The target is an Ada DNA repair metal-binding domain-containing protein from Streptomyces.

Target sequence: MEDHLSRLDALRFARRVFADHTARQLATIDQWIADEERRETERRQGDLTRPPAPDWLLEVGLNRDHAVYVHRGDCWNAGKRSRGVDEAGARQALADGVVACPHCRPDMV

Starting antibody Fv, with the heavy and light chains each numbered sequentially: VH: QVQLVQSGAEVKKPGSSVKVSCKASGYNLRDLHISWVRQAPGQGLEYLGYIGFAHLYSNYNDKFKGRVTITADKSTSTAYMELSSLRSEDTAVYYCARSPKREKPHEPAVWGQGTMVTVSS VL: DVVMTQSPLSLPVTLGQPASISCRSSQSLLDSDGDTLLYWFQQRPGQSPRRLIYKASNRDSGVPDRFSGSGSGTDFTLKISRVEAEDVGVYYCMQTNVQPITFGQGTKLEIK

Modelled complex:
Amino acid sequence: MEDHLSRLDALRFARRVFADHTARQLATIDQWIADEERRETERRQGDLTRPPAPDWLLEVGLNRDHAVYVHRGDCWNAGKRSRGVDEAGARQALADGVVACPHCRPDMV
Amino acid sequence: QVQLVQSGAEVKKPGSSVKVSCKASGYNLRDLHISWVRQAPGQGLEYLGYIGFAHLYSNYNDKFKGRVTITADKSTSTAYMELSSLRSEDTAVYYCARSPKREKPHEPAVWGQGTMVTVSS
Amino acid sequence: DVVMTQSPLSLPVTLGQPASISCRSSQSLLDSDGDTLLYWFQQRPGQSPRRLIYKASNRDSGVPDRFSGSGSGTDFTLKISRVEAEDVGVYYCMQTNVQPITFGQGTKLEIK
């Protein structure tokens, strides 16, 4: 059968199809951007309200009731059973023979 | 989540100093720990030291003590590594990397893109 | 310093075949929590290192399950059950139990 759509009509149709498809894809991407921006804002707010890190940490080791290490408060190699202590507590623990962490070396202040 | 972007390549003469920056972006930056690691051409990885953002204290590999200074600016979330008295042996790519805390090992290990420092007369 | 010794240093492998990389430390990497502070990194050509394994045997998020880590004390192994073309690169072990942090020499994995 002949080409019943003029060439101009076919080109106009193709353009409209591309525009509609592209608009839907952009809308989806815009929604993903908005969702991610919201998630970043929520995480930033949580970060701003967290208490500051303690100045010192006291680590208790596995299967023990006594301290294993004294750490500086932001020591990245502190164990999972570490708790914040004040300076007096940290000094007392070192005086009592608790080991100074070799990574952050709290005994060399 | 966290991204680290380093300053551009440097060409230096022996005896001079270089200061490489590492800007962090994302969230949970207050408790960030940044380590510095270098890699000479065709060689392995070598640790220089680290800094923690919470209290701004640093620890250095004794091999580089006296030549390396690691600092940070909390207001810009940027860590710096300065290496002085440069020698040709200091030619390397210098990386900054986020060091996840031992108690939070599941957090992503993130590396900067690297900064090429070339020491040549 | 804790010496980390990798073997082999060069590892040509046929696609689809297994690969095994050994790392030995000069002292124990066992920490006070009973965890082993040994890590494996992959560095593809022209890229920054990427962590594959933390604490000897735990895969990072997004790391294919064909990678596995094992070992304890001073002897550790990284295994790739079926090598793929994307696995080409240099593999490093690293310890964080003792300062300074130290790396193995690296193992270059190549496709035959």
């Amino acid at each position: 059968m002949e080409d019943h759509l003029s060439r101009l009509d076919a080109l106009r149709f193709a353009r409209r199809v591309f525009a509609d498809h592209t608009a839907r894809q952009l809308a989806t991407i815009d929604q993903w951007i908005a969702d991610e921006e919201r998630r970043e804002t929520e995480r930033r707010q949580g970060d701003l309200t967290r208490p500051p890190a303690p100045d010192w940490l006291l680590e208790v080791g596995l299967n023990r009731d006594h301290a294993v290490y004294v750490h500086r408060g932001d020591c990245w190699n502190a164990g999972k059973r570490s708790r914040g202590v004040d300076e007096a507590g940290a000094r007392q623990a070192l005086a009592d023979g608790v080991v100074a962490c070799p990574h952050c070396r709290p005994d060399m202040v | 989540q966290v991204q680290l972007v380093q300053s551009g390549a440097e060409v230096k003469k022996p005896g001079s100093s270089v200061k490489v920056s590492c800007k962090a972006s994302g969230y949970n930056l207050r408790d960030l720990h940044i380590s510095w690691v270098r890699q000479a051409p065709g060689q392995g990885l070598e640790y220089l030291g680290y800094i923690g953002f919470a209290h701004l204290y640093s620890n250095y590999n004794d091999k580089f003590k006296g030549r390396v200074t690691i600092t940070a600016d909390k207001s810009t979330s940027t860590a710096y590594m300065e290496l002085s008295s440069l020698r040709s042996e200091d030619t390397a790519v210098y990386y900054c990397a986020r060091s996840p805390k031992r108690e939070k090992p599941h957090e992503p290990a993130v590396w900067g893109q690297g900064t090429m420092v070339t020491v040549s007369s | 310093d804790v010496v980390m010794t990798q073997s082999p240093l060069s590892l040509p492998v046929t696609l689809g075949q297994p690969a095994s990389i050994s790392c030995r430390s000069s002292q124990s990497l066992l920490d006070s929590d009973g965890d082993t502070l040994l890590y494996w990194f992959q560095q593809r050509p022209g890229q920054s290192p990427r962590r594959l394994i933390y604490k000897a045997s735990n895969r990072d998020s997004g790391v294919p399950d064909r990678f596995s880590g094992s070992g304890s004390g001073t002897d550790f192994t990284l295994k790739i059950s079926r090598v793929e073309a994307e696995d080409v690169g240099v593999y490093y072990c690293m310890q964080t139990n003792v300062q300074p942090i130290t790396f193995g020499q690296g193992t270059k994995l190549e496709i035959k």

All structures and binding effects described here are computed predictions, not measurements.

## Step 1: light Q99→Y

It seems that light Q99→Y, placed in the starting design, is favorable to predicted binding. The starting design has no reliable modelled pose, so we cannot say what the glutamine touches. The tyrosine, in CDR-L3, rests against target P102 and H103. Aromatic rings pack well on proline and histidine, which may help the antibody settle into one position. This variant becomes the baseline, the best design so far.

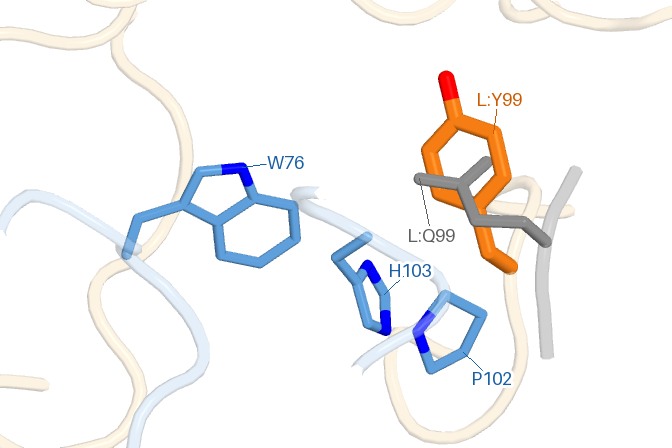
Light Q99→Y beside target W76, P102 and H103, with the old side chain gray, the new one orange and target residues blue. These views use one predicted model apiece and draw its polar contacts as dashes; the text follows the consensus of the predictions, so the two can differ.

## Step 2: heavy G26→E

All told, the heavy G26→E variant is predicted to bind the target far more weakly. This CDR-H1 glycine makes no lasting contact with the target, yet with glutamate the complex no longer has a reliable pose. Contacts do not explain the loss. Glycine allows backbone angles that other residues resist, so the loop's shape may depend on it. The baseline stays.

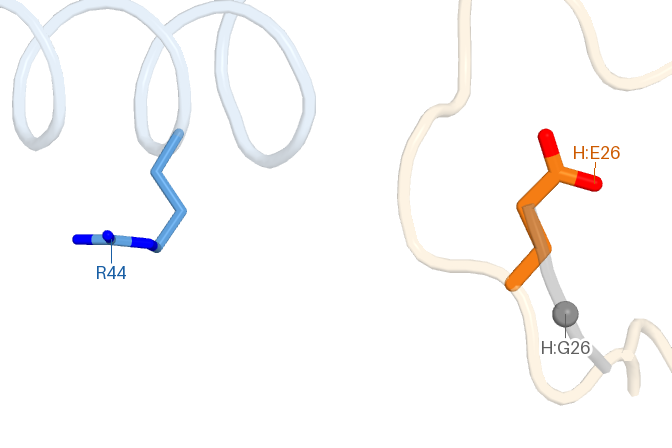
Heavy G26→E, shown with target R44.

## Step 3: heavy S99→F

The change is heavy S99→F, and the computed verdict is that it stabilizes binding. The serine, in CDR-H3, lies against target W76, whereas the phenylalanine only grazes it. Heavy H55 also loses a hydrogen bond to target D74, so the contacts give no reason for the gain. Perhaps the larger side chain supports the loop from within. The change joins the baseline.

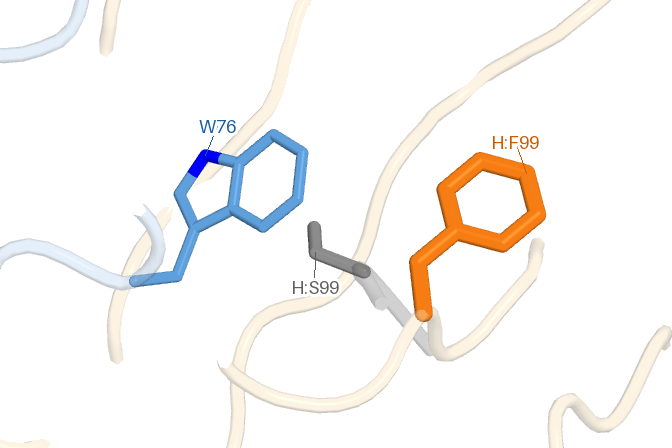
Heavy S99→F near target W76, with the old binder laid onto the new pose.

## Step 4: heavy R102→T and light S32→Y

If heavy R102→T and light S32→Y are engineered into this binder, the target is expected to find it a much looser partner. In the baseline, heavy R102 of CDR-H3 forms a salt bridge with target E59 and a backbone-to-backbone hydrogen bond with target W76. It also hydrogen-bonds to the backbone of target N77 and lies along N77, A78 and G79. Light S32, in CDR-L1, hydrogen-bonds to the same E59 and pairs its backbone with that of target L62.

The variant cannot be placed on the target with confidence. Replacing two partners of target E59 at once is a plausible cause, though this step cannot divide the blame. Neither change is kept.

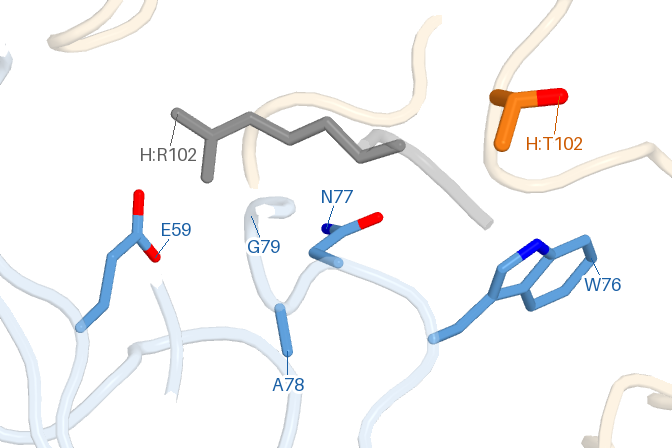
Heavy R102→T beside target E59, W76, N77, A78 and G79.

## Step 5: heavy L29→N

The short version for heavy L29→N: likely no change in predicted binding. Neither leucine nor asparagine keeps in touch with the target from this CDR-H1 position, which may be why a swap from hydrophobic to polar matters so little. The baseline retains leucine.

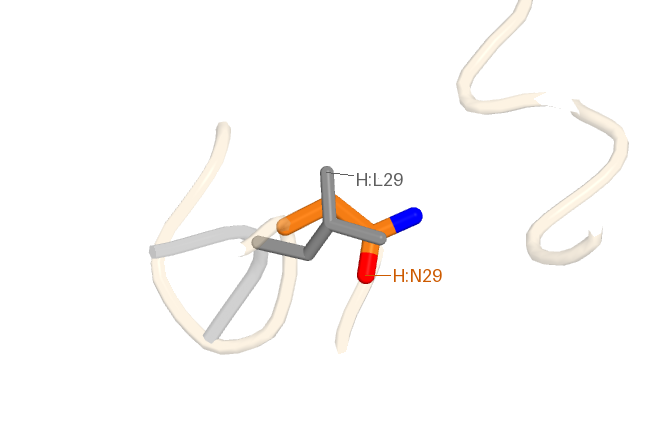
Heavy L29→N, with the old binder laid onto the new pose and no target residue near enough to draw.

## Step 6: heavy R102→K

Next to the baseline, the heavy R102→K variant is predicted to bind worse. Lysine keeps the backbone bond with target W76 and still touches N77. It loses the salt bridge to target E59, the hydrogen bond to the N77 backbone and the packing against A78 and G79. Nearby, light S32 trades its backbone bond with target L62 for one to target R81, and light D33 comes against target G79.

Positive charge alone appears insufficient. Arginine's flat guanidinium group offers more hydrogen-bond donors and a broader packing face than lysine's amine, and this site probably uses both. Arginine stays.

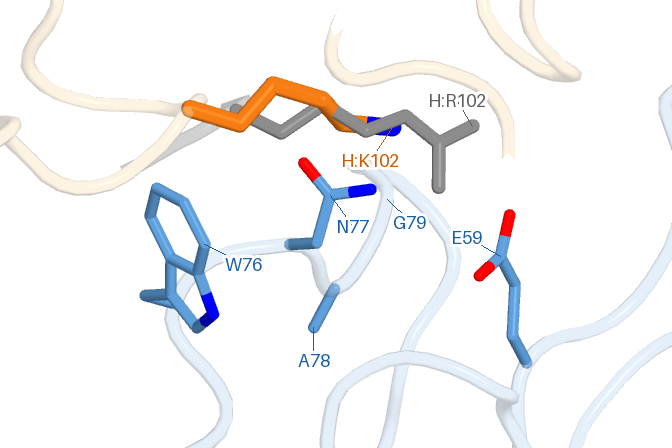
Heavy R102→K beside target E59, W76, N77, A78 and G79.

## Step 7: heavy H55→R and light N97→L

Placed together in the baseline, heavy H55→R and light N97→L seem favorable to modelled binding. The histidine, in CDR-H2, contacts only target D74. Arginine still lies against D74 but reaches further, forming a salt bridge with target D55 and hydrogen bonds to the backbone of target A53 and P54. A long, positive donor suits this patch of acids and carbonyls.

In CDR-L3, light N97 only brushes target H103, and the leucine brushes both N77 and H103. Elsewhere, heavy Y57 gains a hydrogen bond to target R105, and the backbone of light T96 gains one to target N77. The arginine's contacts are suggestive, but neither change is tested alone, so the credit belongs to the pair. Both enter the baseline.

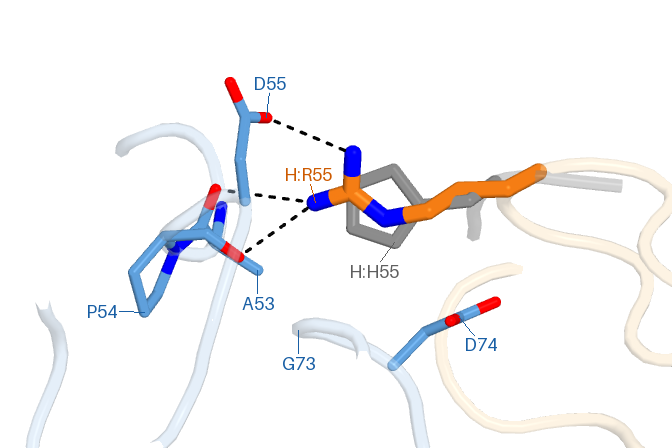
Heavy H55→R beside target A53, P54, D55, G73 and D74.

## Step 8: heavy G26→E and heavy L29→F

All told, the variant with heavy G26→E and heavy L29→F is computed to bind more weakly. Neither position holds a contact with the target before or after, but their CDR-H1 neighbors suffer. Heavy N28 and R30 lose hydrogen bonds to target D47, and heavy D31 loses its salt bridge with target R50.

This suggests a shift in the loop. Both variants with glutamate at heavy 26 fare badly, although here the phenylalanine may also contribute. Both changes are dropped.

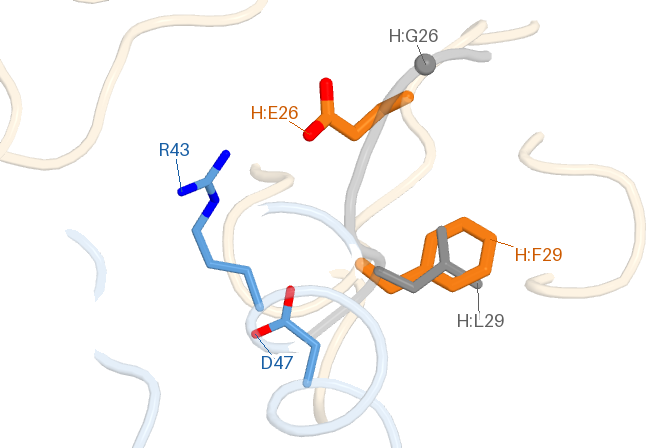
Heavy G26→E and heavy L29→F, shown with target R43 and D47.

## Step 9: light V98→H

For light V98→H, the predicted verdict is a more stable complex. Valine and histidine alike make only glancing contact with target H103. The difference appears next door in CDR-L3, where the backbone of light L97 gains a hydrogen bond to that same target residue. The benefit may therefore come from how the loop sits. The change is carried forward.

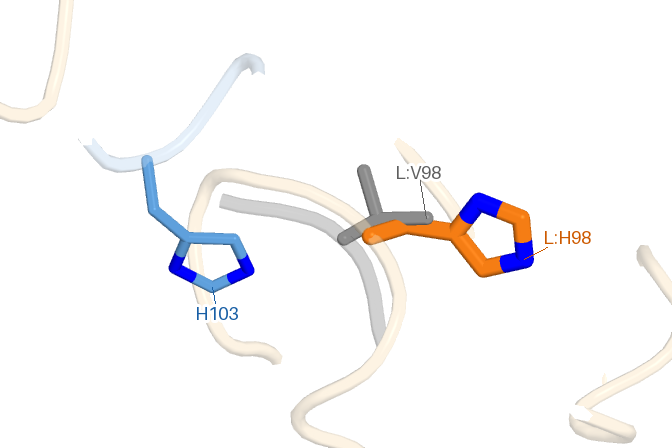
Light V98→H beside target H103.

## Step 10: heavy Y57→D

If heavy Y57→D is built into the baseline, the target is expected to find it an essentially unchanged partner. The CDR-H2 tyrosine leans on target R72 and C104 and hydrogen-bonds to the C104 backbone. Aspartate replaces all this with a salt bridge to R72. Meanwhile, target D74 gains packing from heavy A54 and a salbridge from heavy R55. The new interactions plausibly offset those lost. The baseline keeps tyrosine.

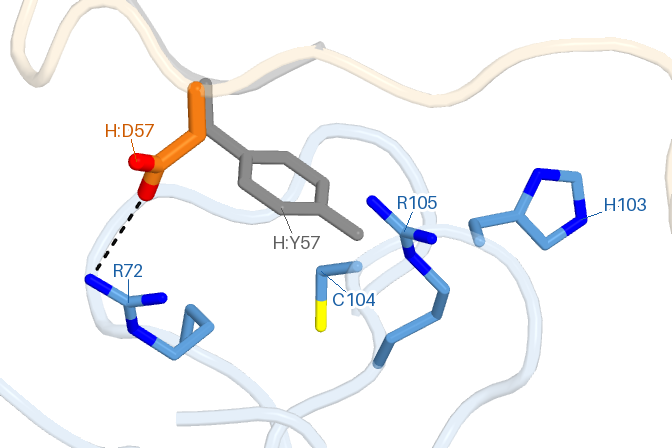
Heavy Y57→D beside target R72, H103, C104 and R105.

## Step 11: heavy H33→Y and heavy R102→K

The short version for heavy H33→Y with heavy R102→K: much worse predicted binding. At heavy 33, in CDR-H1, tyrosine does what histidine does, bonding to the backbone of target D74 and resting on target W76. Lysine again gives up arginine's links to target E59, A78, G79 and the N77 backbone. Heavy R55 gains a salt bridge with target D74 and light D33 meets target G79, apparently without making up the difference.

The drop exceeds that for lysine alone in step 6, but the baseline has since changed, so we cannot assign the extra cost to tyrosine. Neither change is kept.

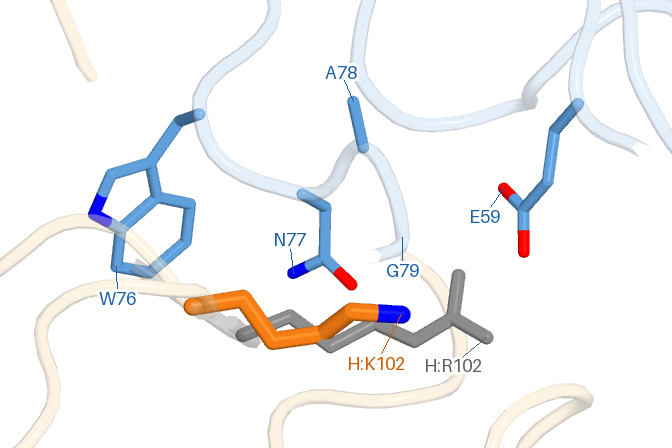
Heavy R102→K, shown with target E59, W76, N77, A78 and G79.

## Step 12: heavy R102→N

Compared with the baseline, the heavy R102→N variant binds worse in the model. The short, neutral asparagine keeps none of arginine's contacts and only skims target K80. Heavy K101 takes up packing and hydrogen bonding with target N77, while light D33 meets target G79 and no longer sits close to the like charge of target E59. These adjustments may soften the loss, but they do not seem to replace arginine's reach from target E59 to the W76 loop. The baseline stands.

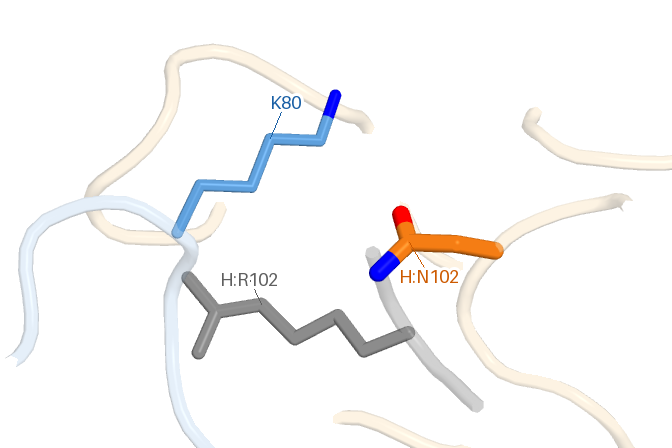
Heavy R102→N near target K80, with the old binder laid onto the new pose.

## Step 13: light S32→R

It seems that light S32→R is strongly unfavorable to predicted binding. Serine hydrogen-bonds to target E59 and pairs backbones with target L62. Arginine instead forms a salt bridge with E59 and presses against it and target Y69, while the L62 bond disappears. Heavy R102 loses its packing on target A78 and G79. Heavy R55 loses its bond to the target P54 backbone, though it adds contacts with target D55 and D74.

A new salt bridge, then, does not guarantee a gain. The bulky side chain probably crowds a site that heavy R102 already serves, a reading consistent with the tyrosine variant in step 4. Serine stays.

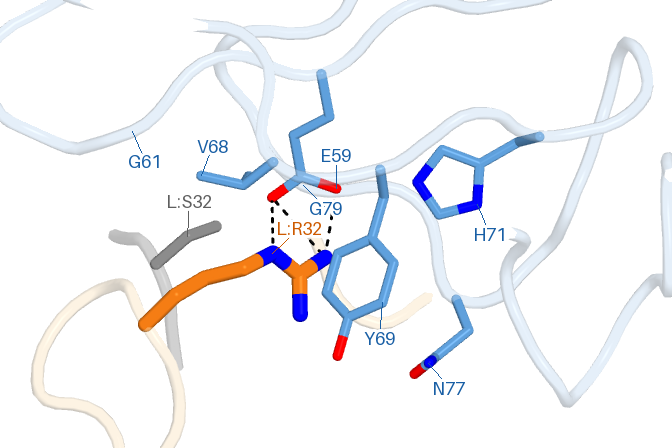
Light S32→R among target E59, G61, V68, Y69, H71, N77 and G79.

## Step 14: heavy D31→M

The change is heavy D31→M, and the computed verdict is neutral for binding. The CDR-H1 aspartate forms a salt bridge with target R50, while methionine finds no lasting partner. The contacts do not show why this costs so little, though a salt bridge often barely repays the cost of stripping water from its charges. The baseline keeps aspartate.

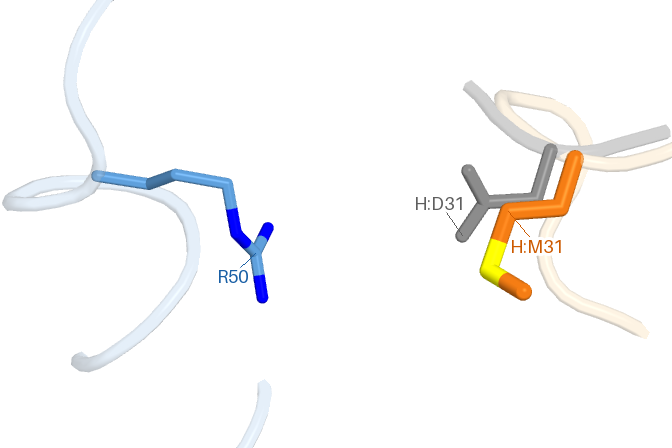
Heavy D31→M beside target R50.

## The resulting design and the target's preferences

The best design overall carries heavy S99→F and H55→R, together with light N97→L, V98→H and Q99→Y. It is predicted to bind far better than the start, with moderate confidence in the modelled interface.

Final sequence: VH: QVQLVQSGAEVKKPGSSVKVSCKASGYNLRDLHISWVRQAPGQGLEYLGYIGFARLYSNYNDKFKGRVTITADKSTSTAYMELSSLRSEDTAVYYCARFPKREKPHEPAVWGQGTMVTVSS VL: DVVMTQSPLSLPVTLGQPASISCRSSQSLLDSDGDTLLYWFQQRPGQSPRRLIYKASNRDSGVPDRFSGSGSGTDFTLKISRVEAEDVGVYYCMQTLHYPITFGQGTKLEIK

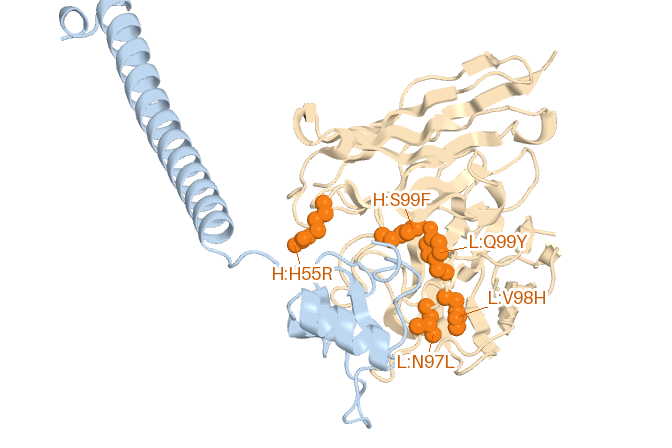
The whole final complex, with the target pale blue, the binder pale orange and side chains that differ from the start as orange spheres.

The predictions favor a binder that surrounds target W76 and H103 with packing surfaces. Heavy H33, Y50 and K101 and light T96 and I101 meet W76, while an aromatic tyrosine at light 99 covers target P102 and H103. Phenylalanine at heavy 99 and histidine at light 98 are also favored, probably for indirect reasons.

At target E59, the predictions favor arginine at heavy 102 alongside a small hydrogen-bonding serine at light 32. They also favor arginine at heavy 55, facing target D55 and D74, at least when paired with leucine at light 97. Other positions look more forgiving: heavy 57 accepts aspartate, heavy 31 methionine and heavy 29 asparagine.

For predicted binding, the things to avoid are lysine or a short polar residue at heavy 102, a bulky side chain at light 32, and glutamate in place of heavy G26, even though that glycine has no lasting contact with the target.